Sequence changes in a minibinder against a Bacteriovoracales UspA domain-containing protein

The target was a UspA domain-containing protein from Bacteriovoracales.

Target sequence: MKKIVLFSQLEEESLNQLKKIGTHMNVADFEFHLVHCHKIQVYMNELSLYSYPSEEQFEEMKKATDNILKQFANEMGLKHFHVHSFLDSDPKDRCSTFLEDIDANLCVVATRGKKGLDGVFESSFANHMNKYAPCDVLALRPAK

Starting binder sequence: MKEQLEHLIPFLRFILDHAAKHPKDKHRRQFDEIMQLHRKAEELLDSADEGDDEGLRQVVALLKEVIKQIAAFRKDRRRN

Predicted complex (target, then binder):
Amino acid sequence: MKKIVLFSQLEEESLNQLKKIGTHMNVADFEFHLVHCHKIQVYMNELSLYSYPSEEQFEEMKKATDNILKQFANEMGLKHFHVHSFLDSDPKDRCSTFLEDIDANLCVVATRGKKGLDGVFESSFANHMNKYAPCDVLALRPAK
Amino acid sequence: MKEQLEHLIPFLRFILDHAAKHPKDKHRRQFDEIMQLHRKAEELLDSADEGDDEGLRQVVALLKEVIKQIAAFRKDRRRN
């Protein structure tokens, strides 16, 4: 069964974009991996030392994130899925490594049609995957 | 300070373990050097009391180097 990775934000807009995958394929035919990576900055100065989560806080974040991703997968009607949540200082690198780790066949990224700061961020992730992903990339446009 | 360093050390280890999940021989030495620095920082933090400003500054210096080398390691791997 081919493996498709869905890179997801945790907002309803991300779910609405990902639902478009069903217009391109029969979702029952694939093994899906829903992924969200929280960015945690790691740099050392006196002001930044106070922002790192404890192991307990990380576990709580992971549980909450996994529940959201499971809800998204169910609302998309996915039959075969796994959810993955990460904390990393470099989400683009972590997500690329994950694609390699599971031998993903396809990854799905969101692109922004809207101008602004959010659009720049989403384009940066999509551009990274287009350049460095070890698999094919499907870019989804904003939901109508 | 000491509490935040105790949170950062396992977080950096988690990042490093995933950055090197498939280390090739050409990157193994670089990975081992980072792990040695991380272990040294962890050991020094365990011996430093909250009021040991010099000991805690030494831990910070080691962790700054770990952070720098993790970024370099990831950059080097990306080019291969």

All structures and binding effects were model predictions, and experiments might show otherwise.

The first variant carried R74Q. In the starting binder, which served as the template, R74 on helix 3 formed salt bridges with target D88 and D93. The variant ranked lower and could not be placed reliably on the target. Neutral glutamine probably could not replace a positive charge beside these aspartates.

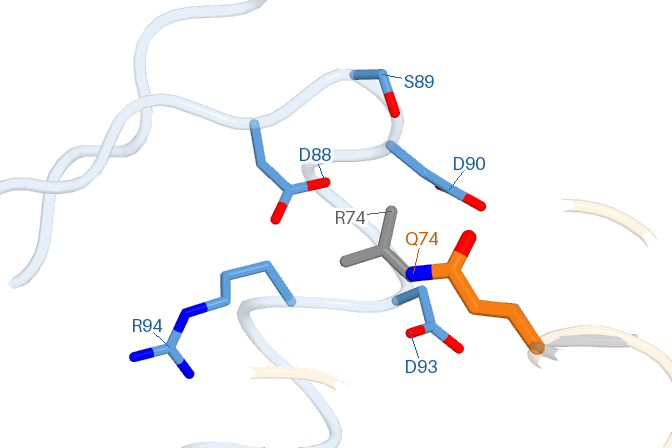
R74Q laid onto the template's pose near target D88, S89, D90, D93 and R94, with the old side chain gray, the new one orange and target residues blue. The close-ups each come from a single predicted structure, whose polar contacts are dashed; the discussion ignores those that don't recur across predictions.

Q4D/I15L/K21Y altered helix 1, where Q4 touched target L49, I15 lay against target D88, and K21 paired with target D101. Computed binding went down, and the binding geometry was uncertain. Removing the lysine's charge may have contributed, but no change was isolated.

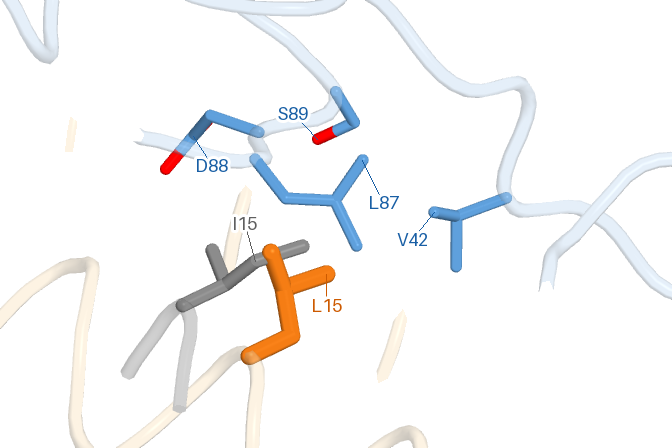
I15L beside target V42, L87, D88 and S89.

M1I/I15H/K21Y replaced the same I15 and K21, along with M1, a loop residue without a stable target contact. This was a poorer predicted binder, with no dependable pose. The shared K21Y or the loss of I15 could have accounted for both triple variants.

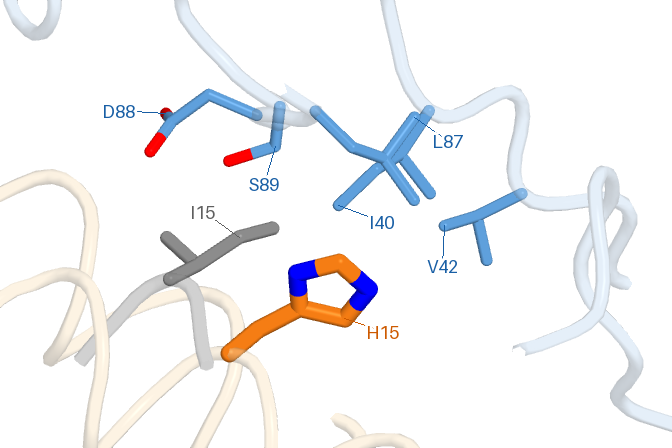
I15H beside target I40, V42, L87, D88 and S89.

V60I enlarged a helix 3 valine that rested on target M44. The change was predicted to be harmless but was not kept. Isoleucine touched the same methionine, so its extra carbon apparently added little.

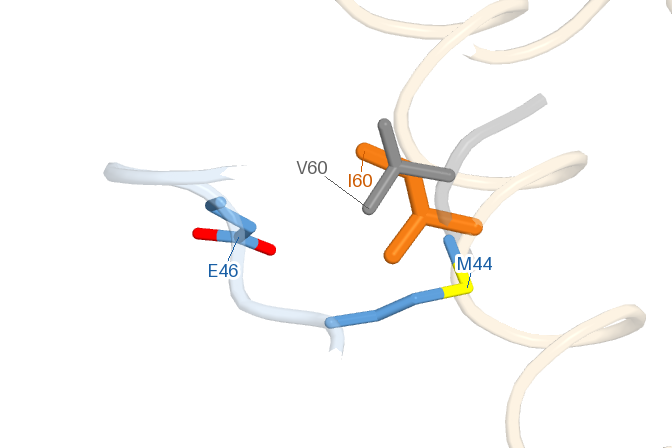
V60I near target M44 and E46.

A61S added a hydroxyl at a helix 3 position with no persistent target contact. The ranking was essentially unchanged, and the template was retained. Serine also found no partner, consistent with a position outside the interface.

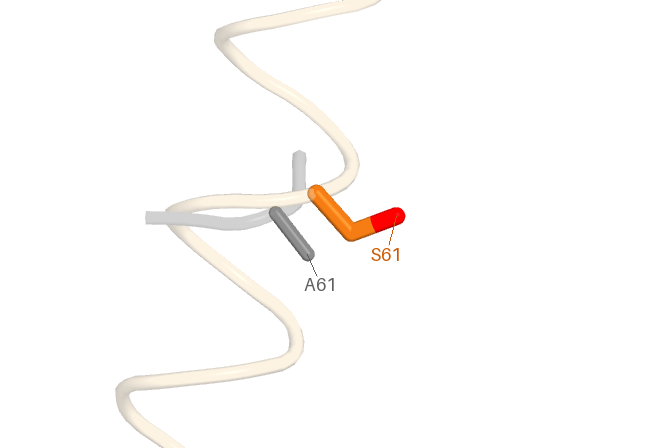
A61S, with no target residue close enough to draw.

K64I replaced a helix 3 lysine lying against target M44. It ranked worse and gave no reliable pose. A long, flexible side chain may have suited this site better than a branched one, although no contacts were available to confirm this.

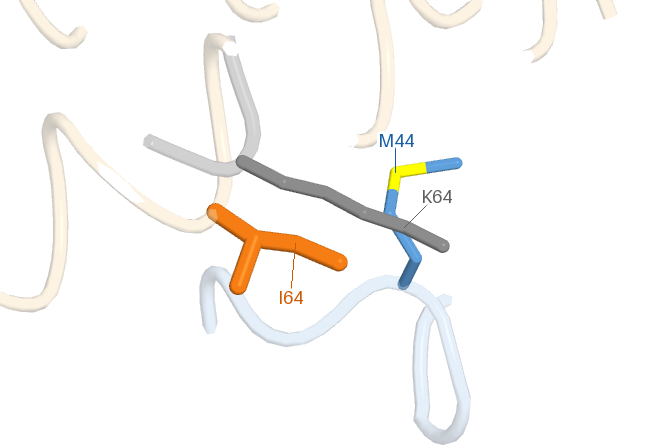
K64I beside target M44.

H7W/H18F/H22R exchanged three histidines. On helix 1, H7 grazed target Y52 and S54, and H18 hydrogen-bonded to target R94; loop residue H22 just reached target D101. Computed binding went up greatly, and this variant became the template. W7 packed against target I40, E55 and L87, F18 against target R94, T97, F98 and D101, and R22 against target E100, while L8 and F11 contacts shifted. The larger side chains probably buried more surface, but their contributions could not be separated.

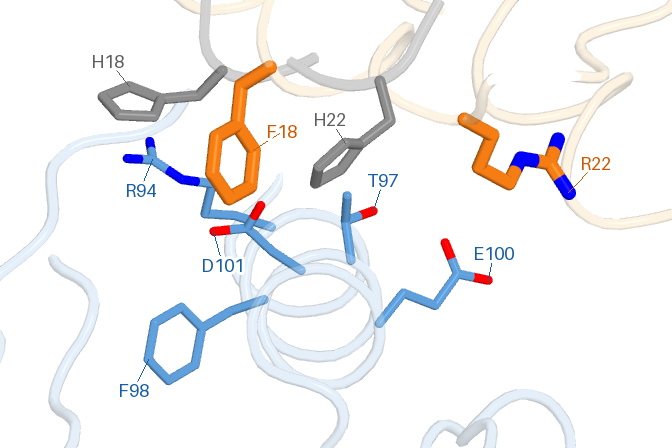
H18F/H22R with target R94, T97, F98, E100 and D101.

R78T shortened a helix 3 arginine that formed salt bridges with target D90 and D93 and leaned on target Y132. The change was predicted to be harmful. Threonine still touched target Y132 and hydrogen-bonded to target D93, which suggested that the missing salt bridges mattered.

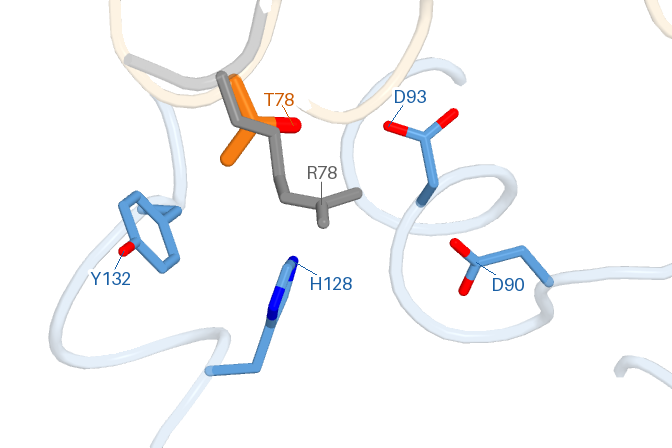
R78T with target D90, D93, H128 and Y132.

A19S/R77Q/R78L changed that arginine again, together with neighboring R77, which paired with target E100, and helix 1 residue A19, which brushed target T97. The variant ranked far lower, and its placement was unresolved. Removing two positive charges facing acidic target residues was the likeliest cause.

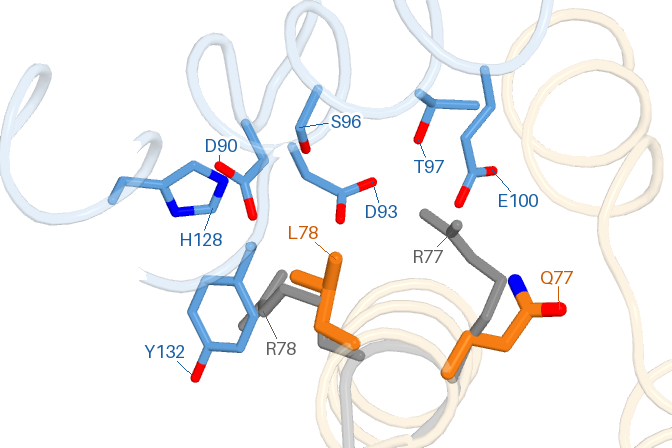
R77Q/R78L laid onto the template's pose, with target D90, D93, S96, T97, E100, H128 and Y132.

M1Q replaced the N-terminal methionine, which had no lasting target contact. The result was a better predicted binder and became the template. Q1 lay against target S48, Q4 gained hydrogen bonds to target S51, and W7 gained one to the backbone of target P53. The polar glutamine may have helped seat this end of helix 1.

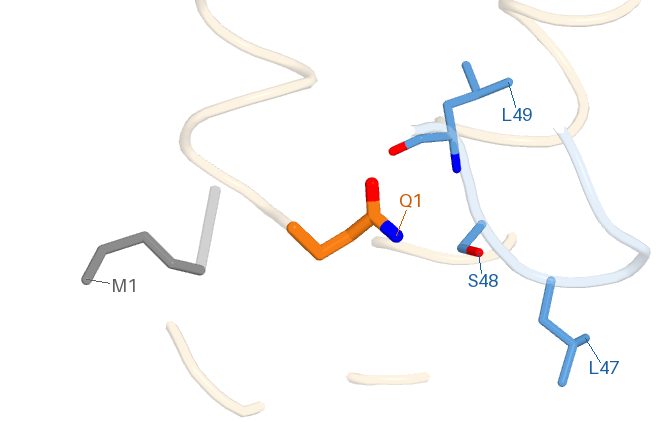
M1Q with target L47, S48 and L49, the old binder laid onto the new pose.

F14E/F18R/I67F involved both contacting helices. On helix 1, F14 skimmed target R94, and F18 covered target R94, T97, F98 and D101; on helix 3, I67 lightly touched target V42. The variant ranked higher and was adopted as the template. F67 packed against target V42, M44 and S89. E14 had no stable partner, R18 lay against the like-charged target R94, and K21 lost its salt bridge to target D101. Aromatic packing at position 67 plausibly outweighed these apparent costs, though it was not tested alone.

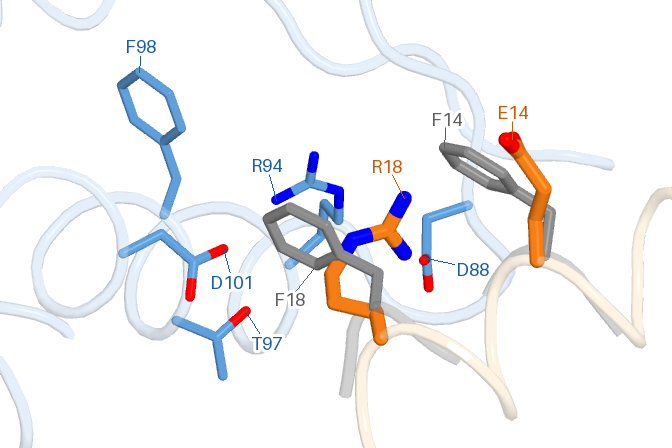
F14E/F18R with target D88, R94, T97, F98 and D101.

In A19D/V60I/R74K, the original A19 had no steady partner and V60 touched target S48 and L49. R74 formed salt bridges with target D88 and D93, hydrogen-bonded to target S89 and packed against target D90. Computed binding went down sharply. I60 kept the valine's contacts, and K74 kept the salt bridges but not the hydrogen bond. D19 sat near target D93, so repulsion may have compounded the loss of arginine.

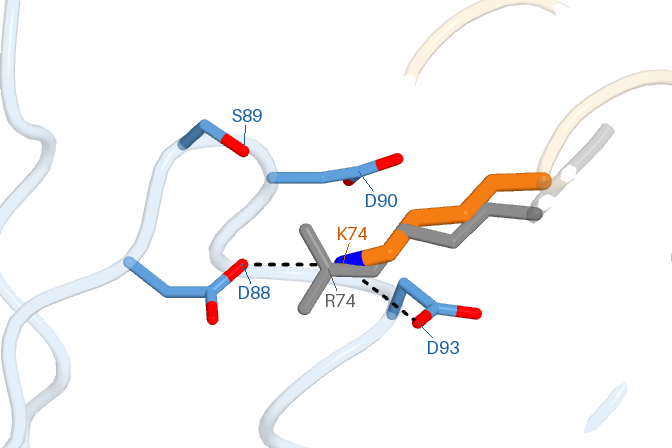
R74K with target D88, S89, D90 and D93.

F11V/V60I/R74K combined the same helix 3 changes with replacement of F11, which rested on target I40, L87 and D88 from helix 1. This was a much poorer predicted binder. V11 reached only target I40, K74 scarcely met target D90 and D93, and I60 kept the valine's partners. Reduced packing and lost charge pairing probably both contributed.

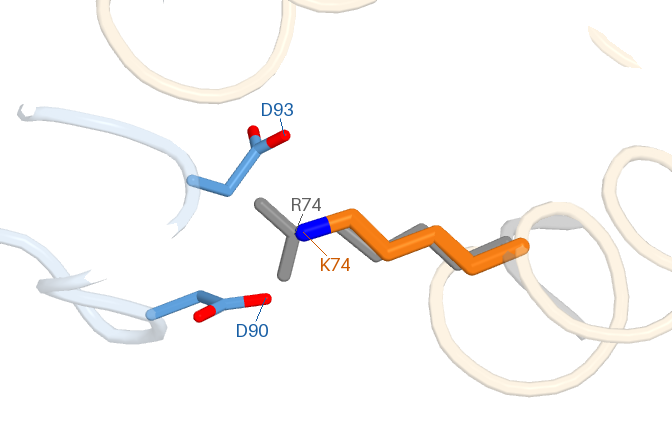
R74K with target D90 and D93, the old binder laid onto the new pose.

R22H/R74L/R78H replaced three arginines that formed salt bridges, R22 with target E100 and the others with the cluster of target D88, D90 and D93. It ranked far worse. None of the new residues held a target contact, presumably because leucine and largely neutral histidine lacked the reach and charge for this acidic surface.

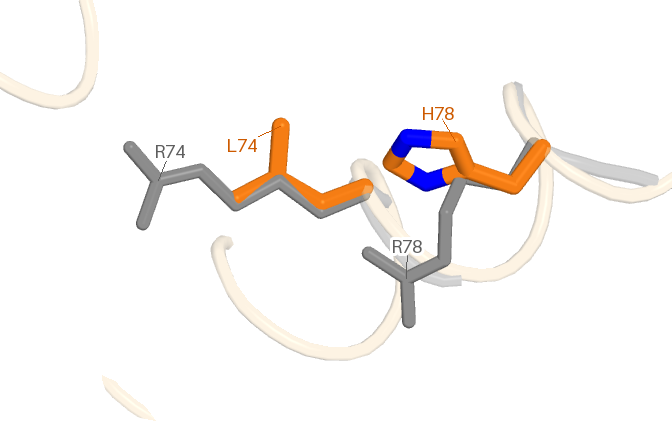
R74L/R78H, the old binder laid onto the new pose, with no target residue close enough to draw.

Q4D/R22Q/V60A altered Q4, which hydrogen-bonded to target S51, R22, which paired with target E100, and V60, which touched target S48 and L49. Computed binding stayed about level, and the template was kept. D4 lay against target Y50, Q22 hydrogen-bonded to target E100, and A60 still reached target L49. These substitute contacts apparently sufficed.

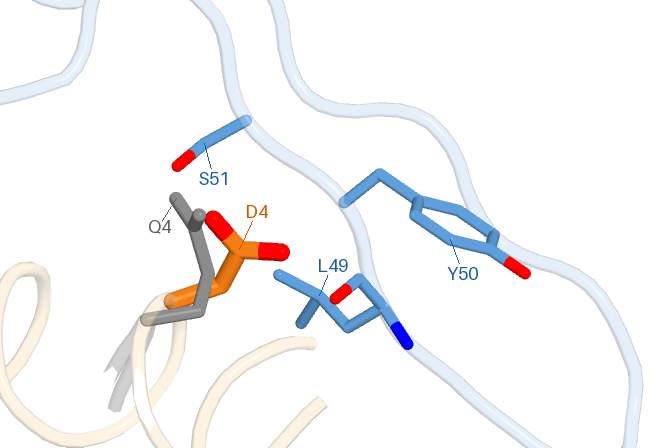
Q4D with target L49, Y50 and S51.

R74K was then made alone, at the arginine engaging target D88, S89, D90 and D93. It was predicted to be very harmful. Lysine preserved both salt bridges but lost the hydrogen bond to target S89 and the packing against target D90 and D93, and helix 1 contacts shifted. Charge alone therefore seemed insufficient: arginine's flat guanidinium group can engage several partners at once. This change could also have explained much of the decline in both triple variants containing it.

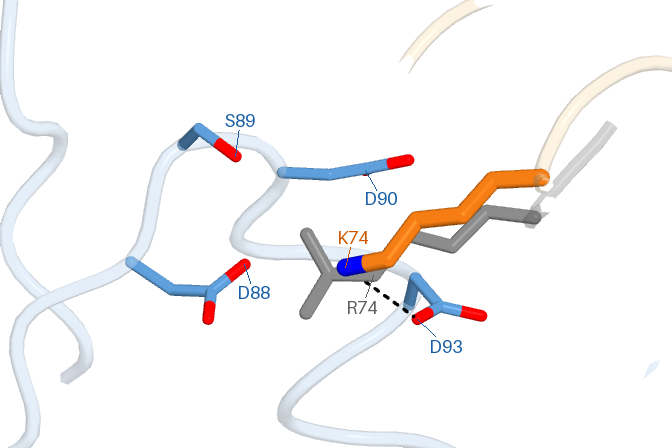
R74K alone, with target D88, S89, D90 and D93.

Q4K/R18F/G51S changed Q4, the hydrogen-bond partner of target S51, along with R18, beside target R94, and binder loop residue G51, which had no stable contact. The variant ranked lower. F18 regained its packing against target R94, T97, F98 and D101, K4 touched target Y50, and binder S51 stayed unengaged. Hydrogen bonds lost at binder positions 4, 7 and 74 may have offset the restored packing, but the responsible change was not identified.

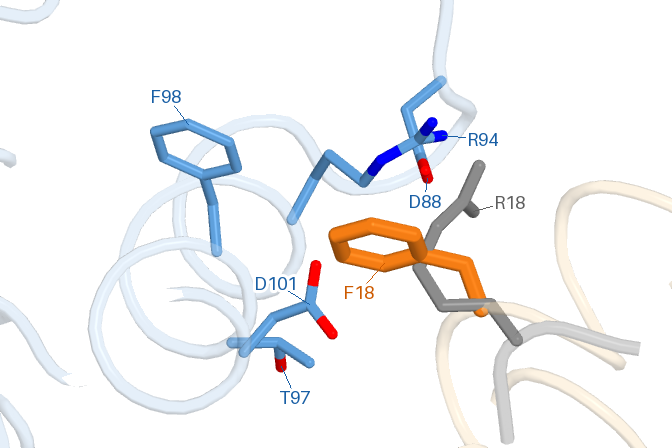
R18F with target D88, R94, T97, F98 and D101.

The best design carried M1Q/H7W/F14E/H18R/H22R/I67F. It ranked far higher than the starting binder, and its interface was predicted with confidence.

Final binder sequence: QKEQLEWLIPFLREILDRAAKRPKDKHRRQFDEIMQLHRKAEELLDSADEGDDEGLRQVVALLKEVFKQIAAFRKDRRRN

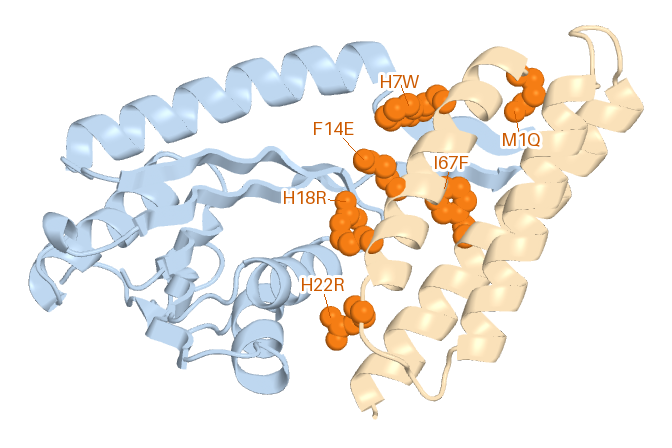
The final complex, with the target pale blue, the binder pale orange and side chains differing from the start as orange spheres.

The predictions most clearly favored arginines at binder positions 74 and 78, facing target D88, D90 and D93. They also favored designs with large aromatics: W7 and F11 around target L87, and F67 against target V42 and M44, although each was changed only in combination. Single changes supported glutamine at position 1, beside target S48, and lysine over isoleucine at position 64, beside target M44. Positions 4, 22, 60 and 61 tolerated some substitutions, and the preference at position 18 remained unresolved. The predictions argued against replacing either key arginine, even with lysine at position 74, and less directly against shrinking F11 or placing an acidic residue near target D93.